# Nanobody design against a DUF4265 domain-containing protein

The target, a DUF4265 domain-containing protein from Micromonosporaceae: MHYVHVEAVRWIDEDWPGWVEVHLNEADGTVVSLIDKVPVFDDADRLAPGVEFPVGLEFPCDVLEWARDQVGNRLAVIRLHFSVEDENGRTIFTVGASTLTSRP

The starting nanobody, numbered sequentially like the target rather than by an antibody scheme: EVQLVESGGGLVQAGGSLRLSCAASGFLSGILATTWYRQAPGKEREWVAAITRGGLLHYADSVKGRFTISRDNSKNTVYLQMNSLKPEDTAVYYCNVLRKLPSGDYVDYWGQGTQVTVSS

Modelled complex:
């Protein structure tokens, strides 16, 4: 299972179930805004009331392909789990391989 | 489809305890949270306690310290342990499952409700 590092940056709505804005950094420097209900992002009890932002999260994704940039850095084309989208409906992003982790 | 079967309601004296159960079956992928709600006569339905897919526990202020939500993943069942019950806890208690579909849509599934009556 692959996970991408993302950061929760603010509450949109603290009332149950909660809505949060999460940032994903693409390899080209683009900061992607993802807004969804807290239970989508929080699988490790990191987004309790009163938490100070930013909060690092590991979010599940599928790696669709591996690539390299012009200078040879490894990249990954990923699809986010839970149908999480940016403001334009995108679910597929290109990230640096260093932002990914694997778990058994 | 998700099906919910609730149990554990009844009549109890103030200061007593009850344990509610909500057993889920069917397609259980994409479940974000299981929540207990309650509705007293003449009042709007209100949330009481919730457990998220990540195990985060939430409680309304009115029940903190008295109610405990828990989950047994081997049985796909969520429990609400209600201690130190008060007459104001009298309500129909509903189990809710919040699911996110592959389409990105959210769906709420509801149980039939179970009556909890706390006598003074």
């Amino acid at each position: 299972m692959h996970y991408v590092h993302v950061e929760a940056v603010r509450w949109i709505d603290e009332d149950w179930p909660g809505w949060v804005e999460v940032h994903l950094n693409e390899a080209d420097g683009t900061v992607v805004s993802l807004i969804d209900k807290v239970p989508v992002f929080d699988d490790a009890d990191r987004l309790a009331p009163g938490v100070e932002f930013p909060v690092g999260l590991e979010f599940p994704c599928d790696v669709l392909e591996w690539a390299r940039d012009q200078v040879g850095n490894r990249l990954a084309v990923i699809r986010l789990h839970f149908s999480v989208e940016d403001e334009n409906g995108r679910t597929i992003f290109t990230v640096g391989a260093s932002t990914l982790t694997s778990r058994p | 489809e998700v099906q919910l079967v609730e149990s554990g309601g009844g009549l109890v004296q103030a200061g007593g305890s009850l344990r509610l159960s909500c057993a889920a079956s069917g397609f259980l992928s994409g479940i974000l949270a299981t929540t207990w709600y309650r509705q007293a006569p003449g009042k709007e339905r209100e949330w009481v306690a919730a457990i998220t897919r990540g195990g985060l526990l939430h409680y309304a202020d009115s029940v903190k310290g008295r109610f405990t939500i828990s989950r047994d993943n081997s049985k796909n069942t969520v429990y609400l342990q209600m201690n130190s019950l008060k007459p104001e806890d009298t309500a129909v208690y509903y189990c809710n499952v919040l699911r996110k579909l592959p389409s990105g849509d959210y769906v709420d599934y509801w149980g039939q409700g179970t009556q909890v009556t706390v006598s003074s």

The structures and binding effects described here may be plausible, but all are computed and none is measured.

## Step 1

K100P+L101Q scores below the starting design, which remains the current lead. In the binder's CDR3, K100 forms a salt bridge with target D36 and a hydrogen bond to the backbone of target F82. Proline rests against F82 but makes neither bond, Q101 finds no lasting partner, and the pose shifts. Losing the lysine's bonds is a likely cost.

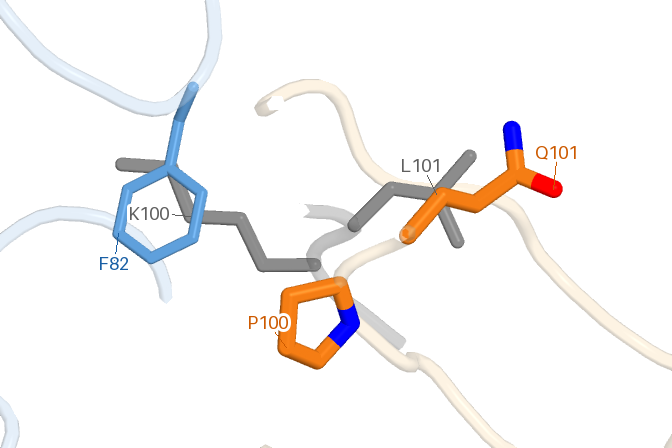
K100P+L101Q near target F82, with the old binder overlaid on the new pose; old side chains are gray, new ones orange and target residues blue. In every panel, a dashed line is a polar contact in that particular model; some don't hold up in repeat predictions, and the text doesn't count them.

## Step 2

With A33G+R53E+K100L+P102E, predicted affinity is much lower. Binder residue 33 loses target W16, residue 53 loses its hydrogen bonds to the backbone of target P39 and V40, and L100 offers only nonpolar contact. The pose moves again. Two added glutamates may also suit this acidic target poorly.

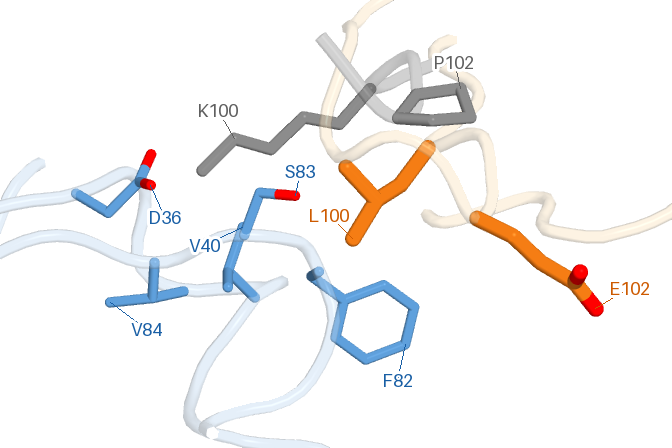
K100L+P102E beside target D36, V40 and F82.

## Step 3

L32V+T35H+G104D+Y106M underperforms badly in silico. The variant cannot be placed reliably, so its contacts are unknown. In the current lead, binder L32 covers target V40 and F82, while binder Y106 lies against target W19 and K37 and hydrogen-bonds to D36. Disturbing both patches may be too much.

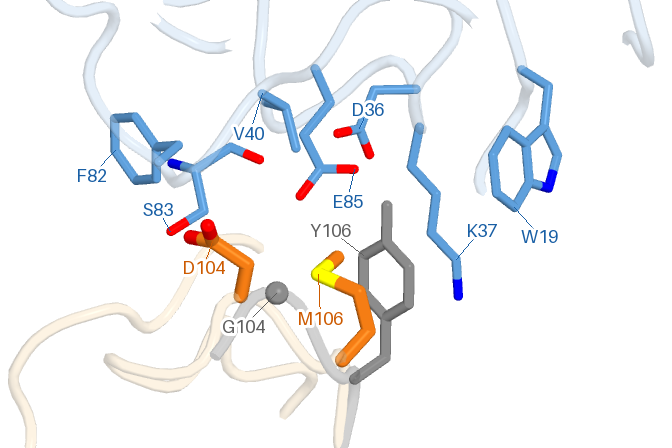
Y106M+G104D, overlaid on the earlier design's pose, near target W19, D36 and K37.

## Step 4

G104I+Y106H is expected to hurt considerably. Binder H106 retains the contacts with target D36 and K37, but its smaller ring no longer reaches W19. I104 adds bulk without a stable contact, and replacing glycine may strain the loop.

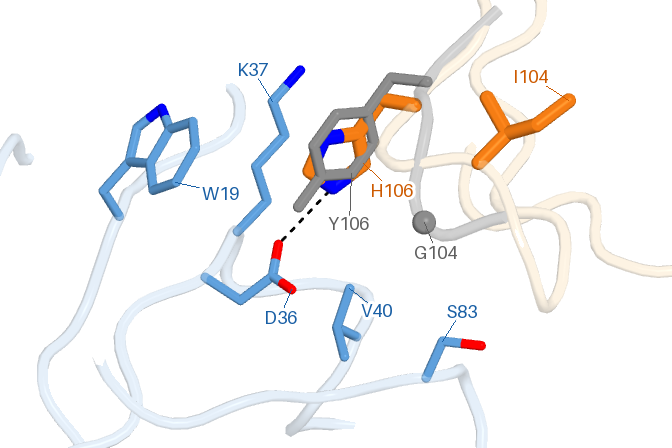
Y106H+G104I beside target W19, D36 and K37.

## Step 5

Computed binding goes down sharply with L32F+K100H. Binder F32 keeps target V40 and F82 and adds P39. H100 preserves the hydrogen bond to the target's F82 backbone but loses the D36 salt bridge, as expected of a shorter, mostly neutral side chain. All three variants that remove this positive charge have fallen behind, although each carries other edits.

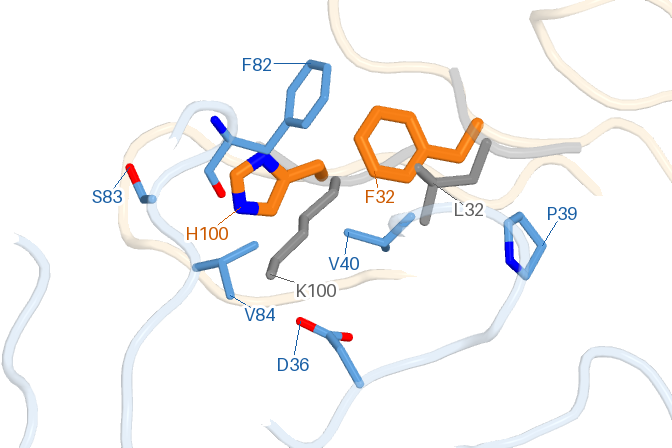
K100H+L32F among target D36, P39, V40 and F82.

## Step 6

R53W+G54Y outperforms the start in silico and becomes the current lead. In CDR2, W53 keeps contact with target F82 but gives up the arginine's backbone hydrogen bonds. Where glycine only grazed target D43, Y54 lies across V40, D42, D43 and F82 and hydrogen-bonds to the V40 backbone. Filling this space plausibly explains the gain, though the two edits are not tested separately.

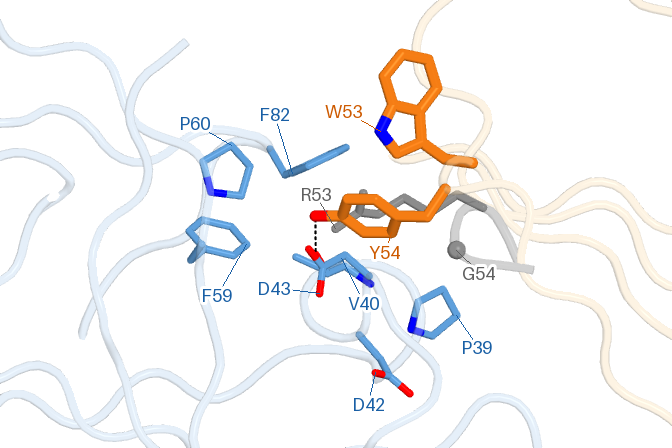
G54Y+R53W against target V40, D42, D43 and F82.

## Step 7

A33T+T52G+Y54H+L101T scores far below the current lead. Binder H54 keeps only target D43 from the tyrosine's broad footprint. T33 picks up target P39 as G52 lets it go, and residue 101 stays peripheral. The shrunken contact at 54 is the most visible loss.

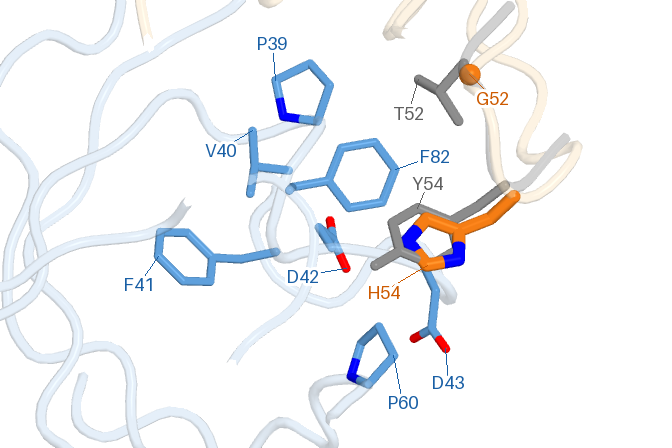
Y54H+T52G near target P39, V40, D42 and D43.

## Step 8

T52S+L98F+Y106F leaves predicted affinity about level, and the edits are not kept. Binder S52 releases target P39, while F98 reaches it. F106 loses the hydrogen bond to target D36 yet still lies against W19, D36 and K37, suggesting that the ring matters more than its hydroxyl.

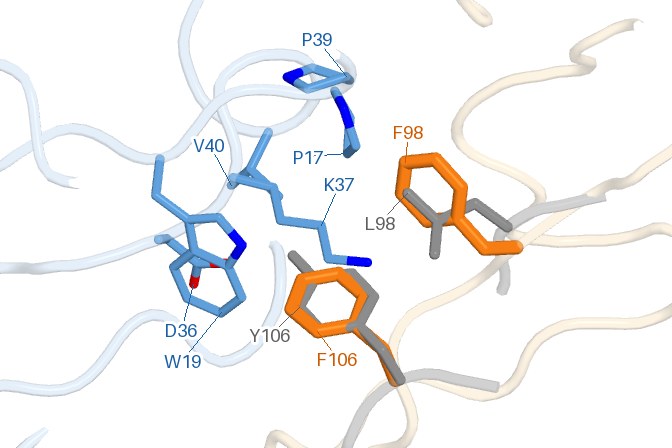
Y106F+L98F beside target W19, D36, K37 and P39.

## Step 9

Predicted affinity is lower for L56T+L101F+P102V+G104Q. Binder L56 spans target D42 through D45, whereas the shorter threonine touches only D45. F101 and V102 contribute little. Q104 gains target W19 and a hydrogen bond to the I35 backbone, apparently too little to compensate.

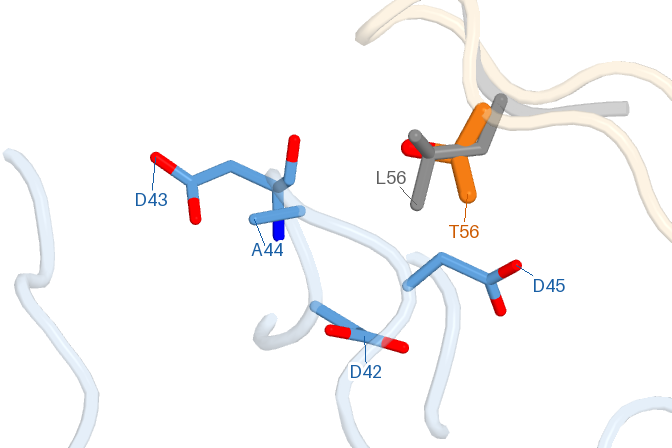
L56T along target D42, D43, A44 and D45.

## Step 10

L28I+G30N+A33M+S103R is expected to help, and all four edits enter the current lead. In CDR1, alanine only brushed target W16, while the long, flexible M33 settles against W16, P17 and P39. Binder R103 forms a salt bridge with target E85, where serine had no partner. I28 and N30 make no persistent contact, so the other two edits are the likelier contributors.

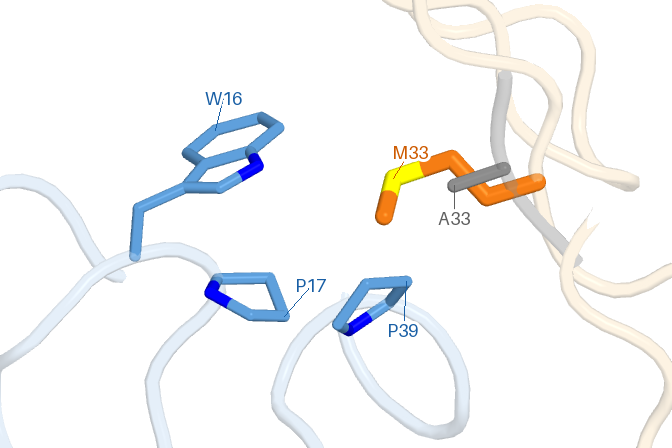
A33M against target W16, P17 and P39.

## Step 11

Computed binding goes up with G55D+H58K+L98E, making this the current lead. Binder K58 keeps the histidine's contact with target W16 and adds a salt bridge to D45. E98 turns a nonpolar contact with target K37 into another salt bridge, while D55 stays clear of the target. Framework Y37 also gains a hydrogen bond to target W16. Matching charges locally seems useful: even an acidic target can accept a glutamate opposite its lysine.

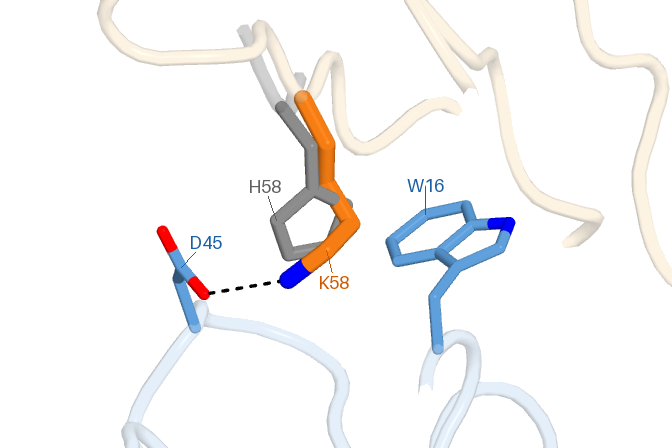
H58K beside target W16 and D45.

## Step 12

Y54D+L56F+Y106M scores far below the current lead. No dependable complex emerges, so any explanation rests on the old contacts. The edits remove two interface tyrosines, and binder D54 would put a negative charge near target D42 and D43.

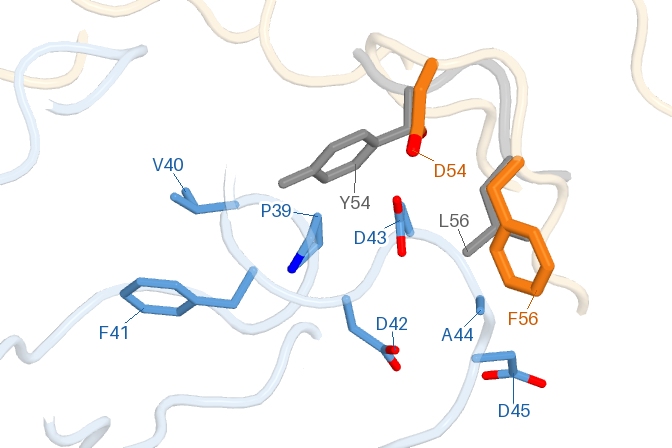
Y54D+L56F with the target stretch from P39 to D45.

## Step 13

For I31N+Y54D+L56F+K100R, predicted affinity is again much lower. The pose shifts, and binder D54 loses all of the tyrosine's contacts. N31 sits away from the target, F56 still meets target A44 and D45, and R100 preserves the D36 salt bridge. Suspicion therefore falls mainly on the aspartate, which is both small and like-charged to the nearby target surface.

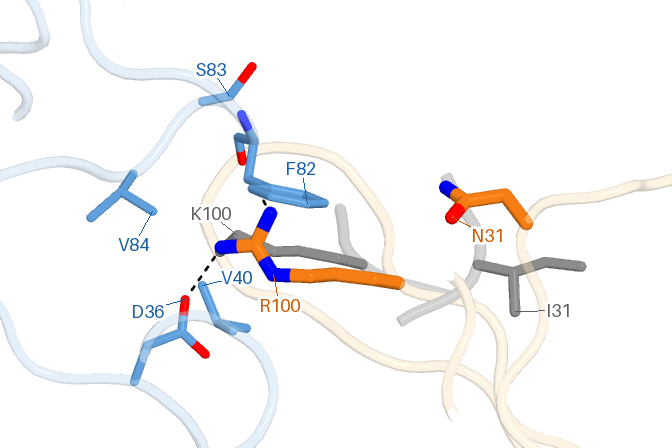
K100R+I31N near target D36, F82, S83 and V84.

## Step 14

N30R+Y106L underperforms in silico. Binder R30 gains contact with target F82 and a hydrogen bond to S83. L106 touches target W19 and K37 but cannot hydrogen-bond to D36. Since the phenylalanine of step 8 also lacks that bond, the missing flat ring may matter more.

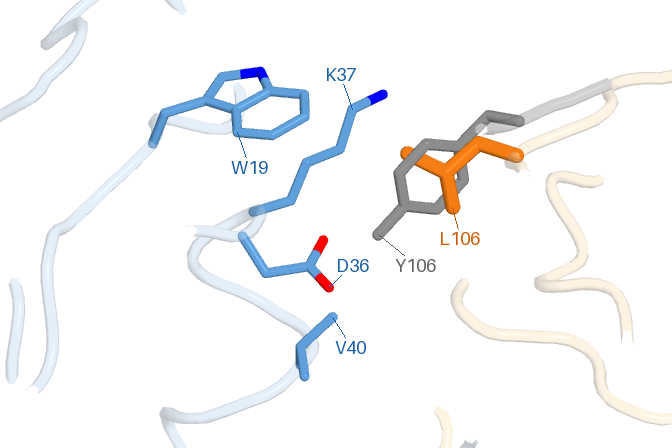
Y106L beside target W19, D36 and K37.

## Step 15

L32F+L56V+Y106F scores about the same as the current lead, which stays in place. Binder F32 and V56 reproduce their predecessors' contacts, and F106 rests on target W19 and K37. Phenylalanine at 32 is tolerated here, which points toward K100H as the problem in step 5, although the background differs.

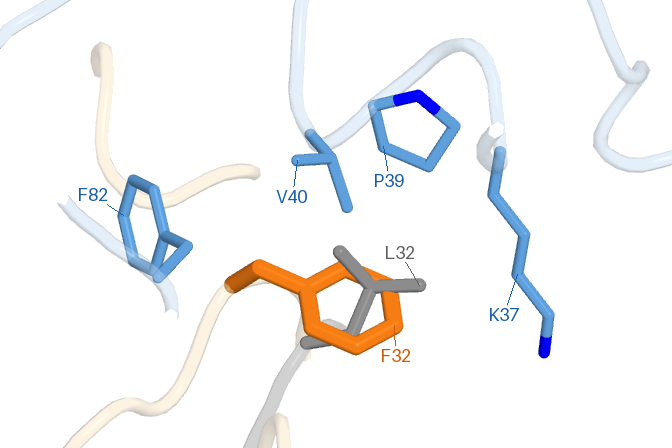
L32F against target K37, P39, V40 and F82.

## Step 16

Y54R+L56S+Y106N is expected to hurt. Binder R54 trades the tyrosine's footprint for a salt bridge with target D43 and a hydrogen bond to the E58 backbone, but comes close to the binder's own positive R103. S56 hydrogen-bonds to the target's D45 backbone, and N106 only skims target K37. The new polar bonds seem not to repay the lost packing.

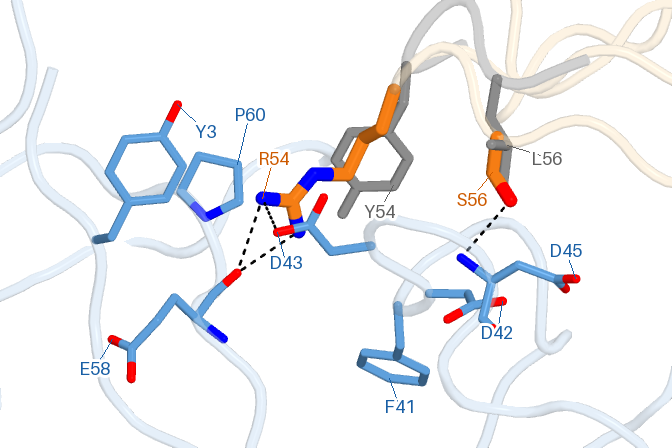
Y54R+L56S near target D43, D45 and E58.

## Step 17

Computed binding holds roughly steady with L32M+Y54R+L56V+G104N, and the current lead is retained. Binder M32 and V56 maintain the earlier contacts. R54 reaches target D43, E58 and P60, N104 engages target I35, W19 and D36, and binder W53 spreads onto target F59 and P60. Arginine can thus be accommodated at 54, so the decline in step 16 may owe more to residues 56 and 106.

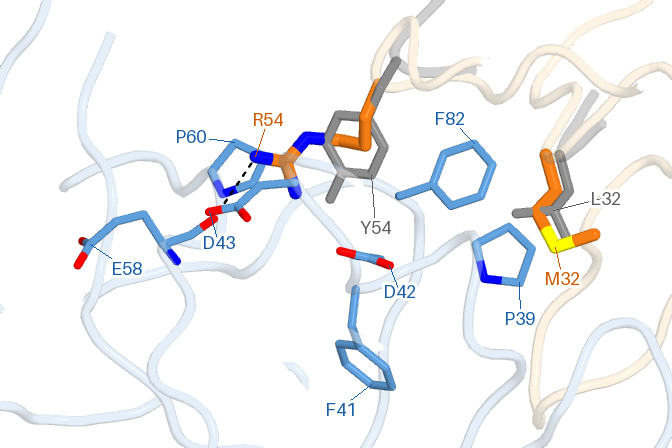
Y54R+L32M among target P39, D43, E58, P60 and F82.

## Step 18

Y54W+K100R+G104E makes little difference in silico and is not carried forward. Binder W54 covers a wider area, including target Y3, F59 and P60, and hydrogen-bonds to the P39 and V40 backbone. R100 keeps the salt bridge with target D36. E104 touches target W19 and D36, where charge repulsion might offset gains elsewhere. A larger interface need not score higher.

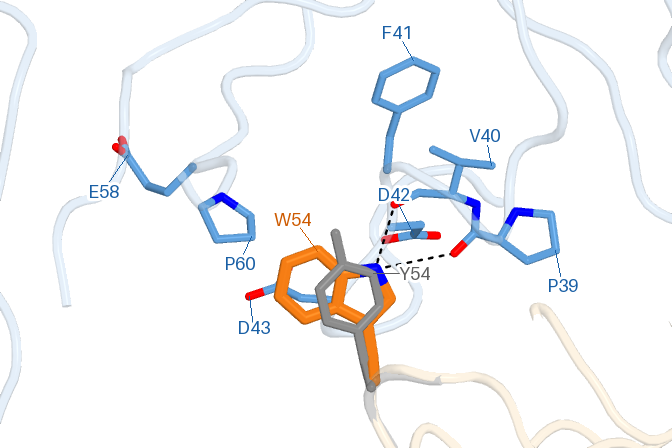
Y54W beside target P39 through D43 and P60.

## Step 19

Predicted affinity is much lower with Y54S+E98G+Y106L. Binder S54 holds only target D43, G98 loses the salt bridge to target K37, and L106 loses the hydrogen bond to target D36. Three sites weaken together, so no single edit can be blamed.

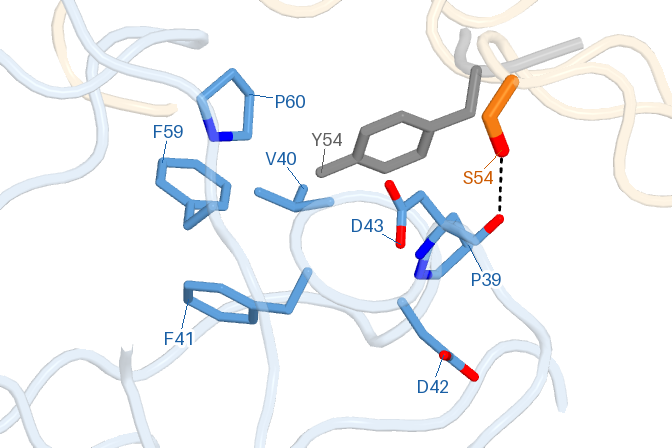
Y54S near target V40, F41, D42 and D43.

## What the target asks of a binder

The best design overall is that of step 11, which scores far above the start and has a confidently modelled interface. It carries L28I+G30N+A33M+R53W+G54Y+G55D+H58K+L98E+S103R.

Its sequence: EVQLVESGGGLVQAGGSLRLSCAASGFISNILMTTWYRQAPGKEREWVAAITWYDLLKYADSVKGRFTISRDNSKNTVYLQMNSLKPEDTAVYYCNVERKLPRGDYVDYWGQGTQVTVSS

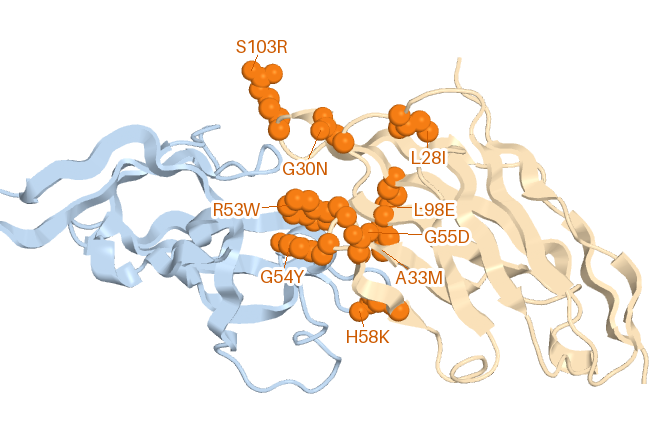
The final complex, with the target pale blue, the binder pale orange and side chains that differ from the start as orange spheres.

The predictions favor a hydrophobic center. Binder L32 covers target P39, V40 and F82, with phenylalanine or methionine also tolerated, and W53 adds contact with F82. Binder M33, T35, Y37, W47 and A50 surround target W16. Position 54 suits a large side chain along target V40 to D43: tyrosine, or in some combinations tryptophan or arginine. Position 56 suits leucine or valine beside target A44 and D45, and 106 suits tyrosine or phenylalanine against target K37.

Around that center, the predictions favor matched charges: lysine or arginine at binder 100 for target D36, lysine at 58 for target D45, and glutamate at 98 for target K37. Arginine at binder 103 lies by target E85, held in the final model through a backbone hydrogen bond.

These preferences are inferred from grouped edits. On that evidence, avoid removing the positive charge at binder 100, putting aspartate, serine or histidine at 54, shrinking 56 to a small polar residue, or replacing the six-membered aromatic ring at 106.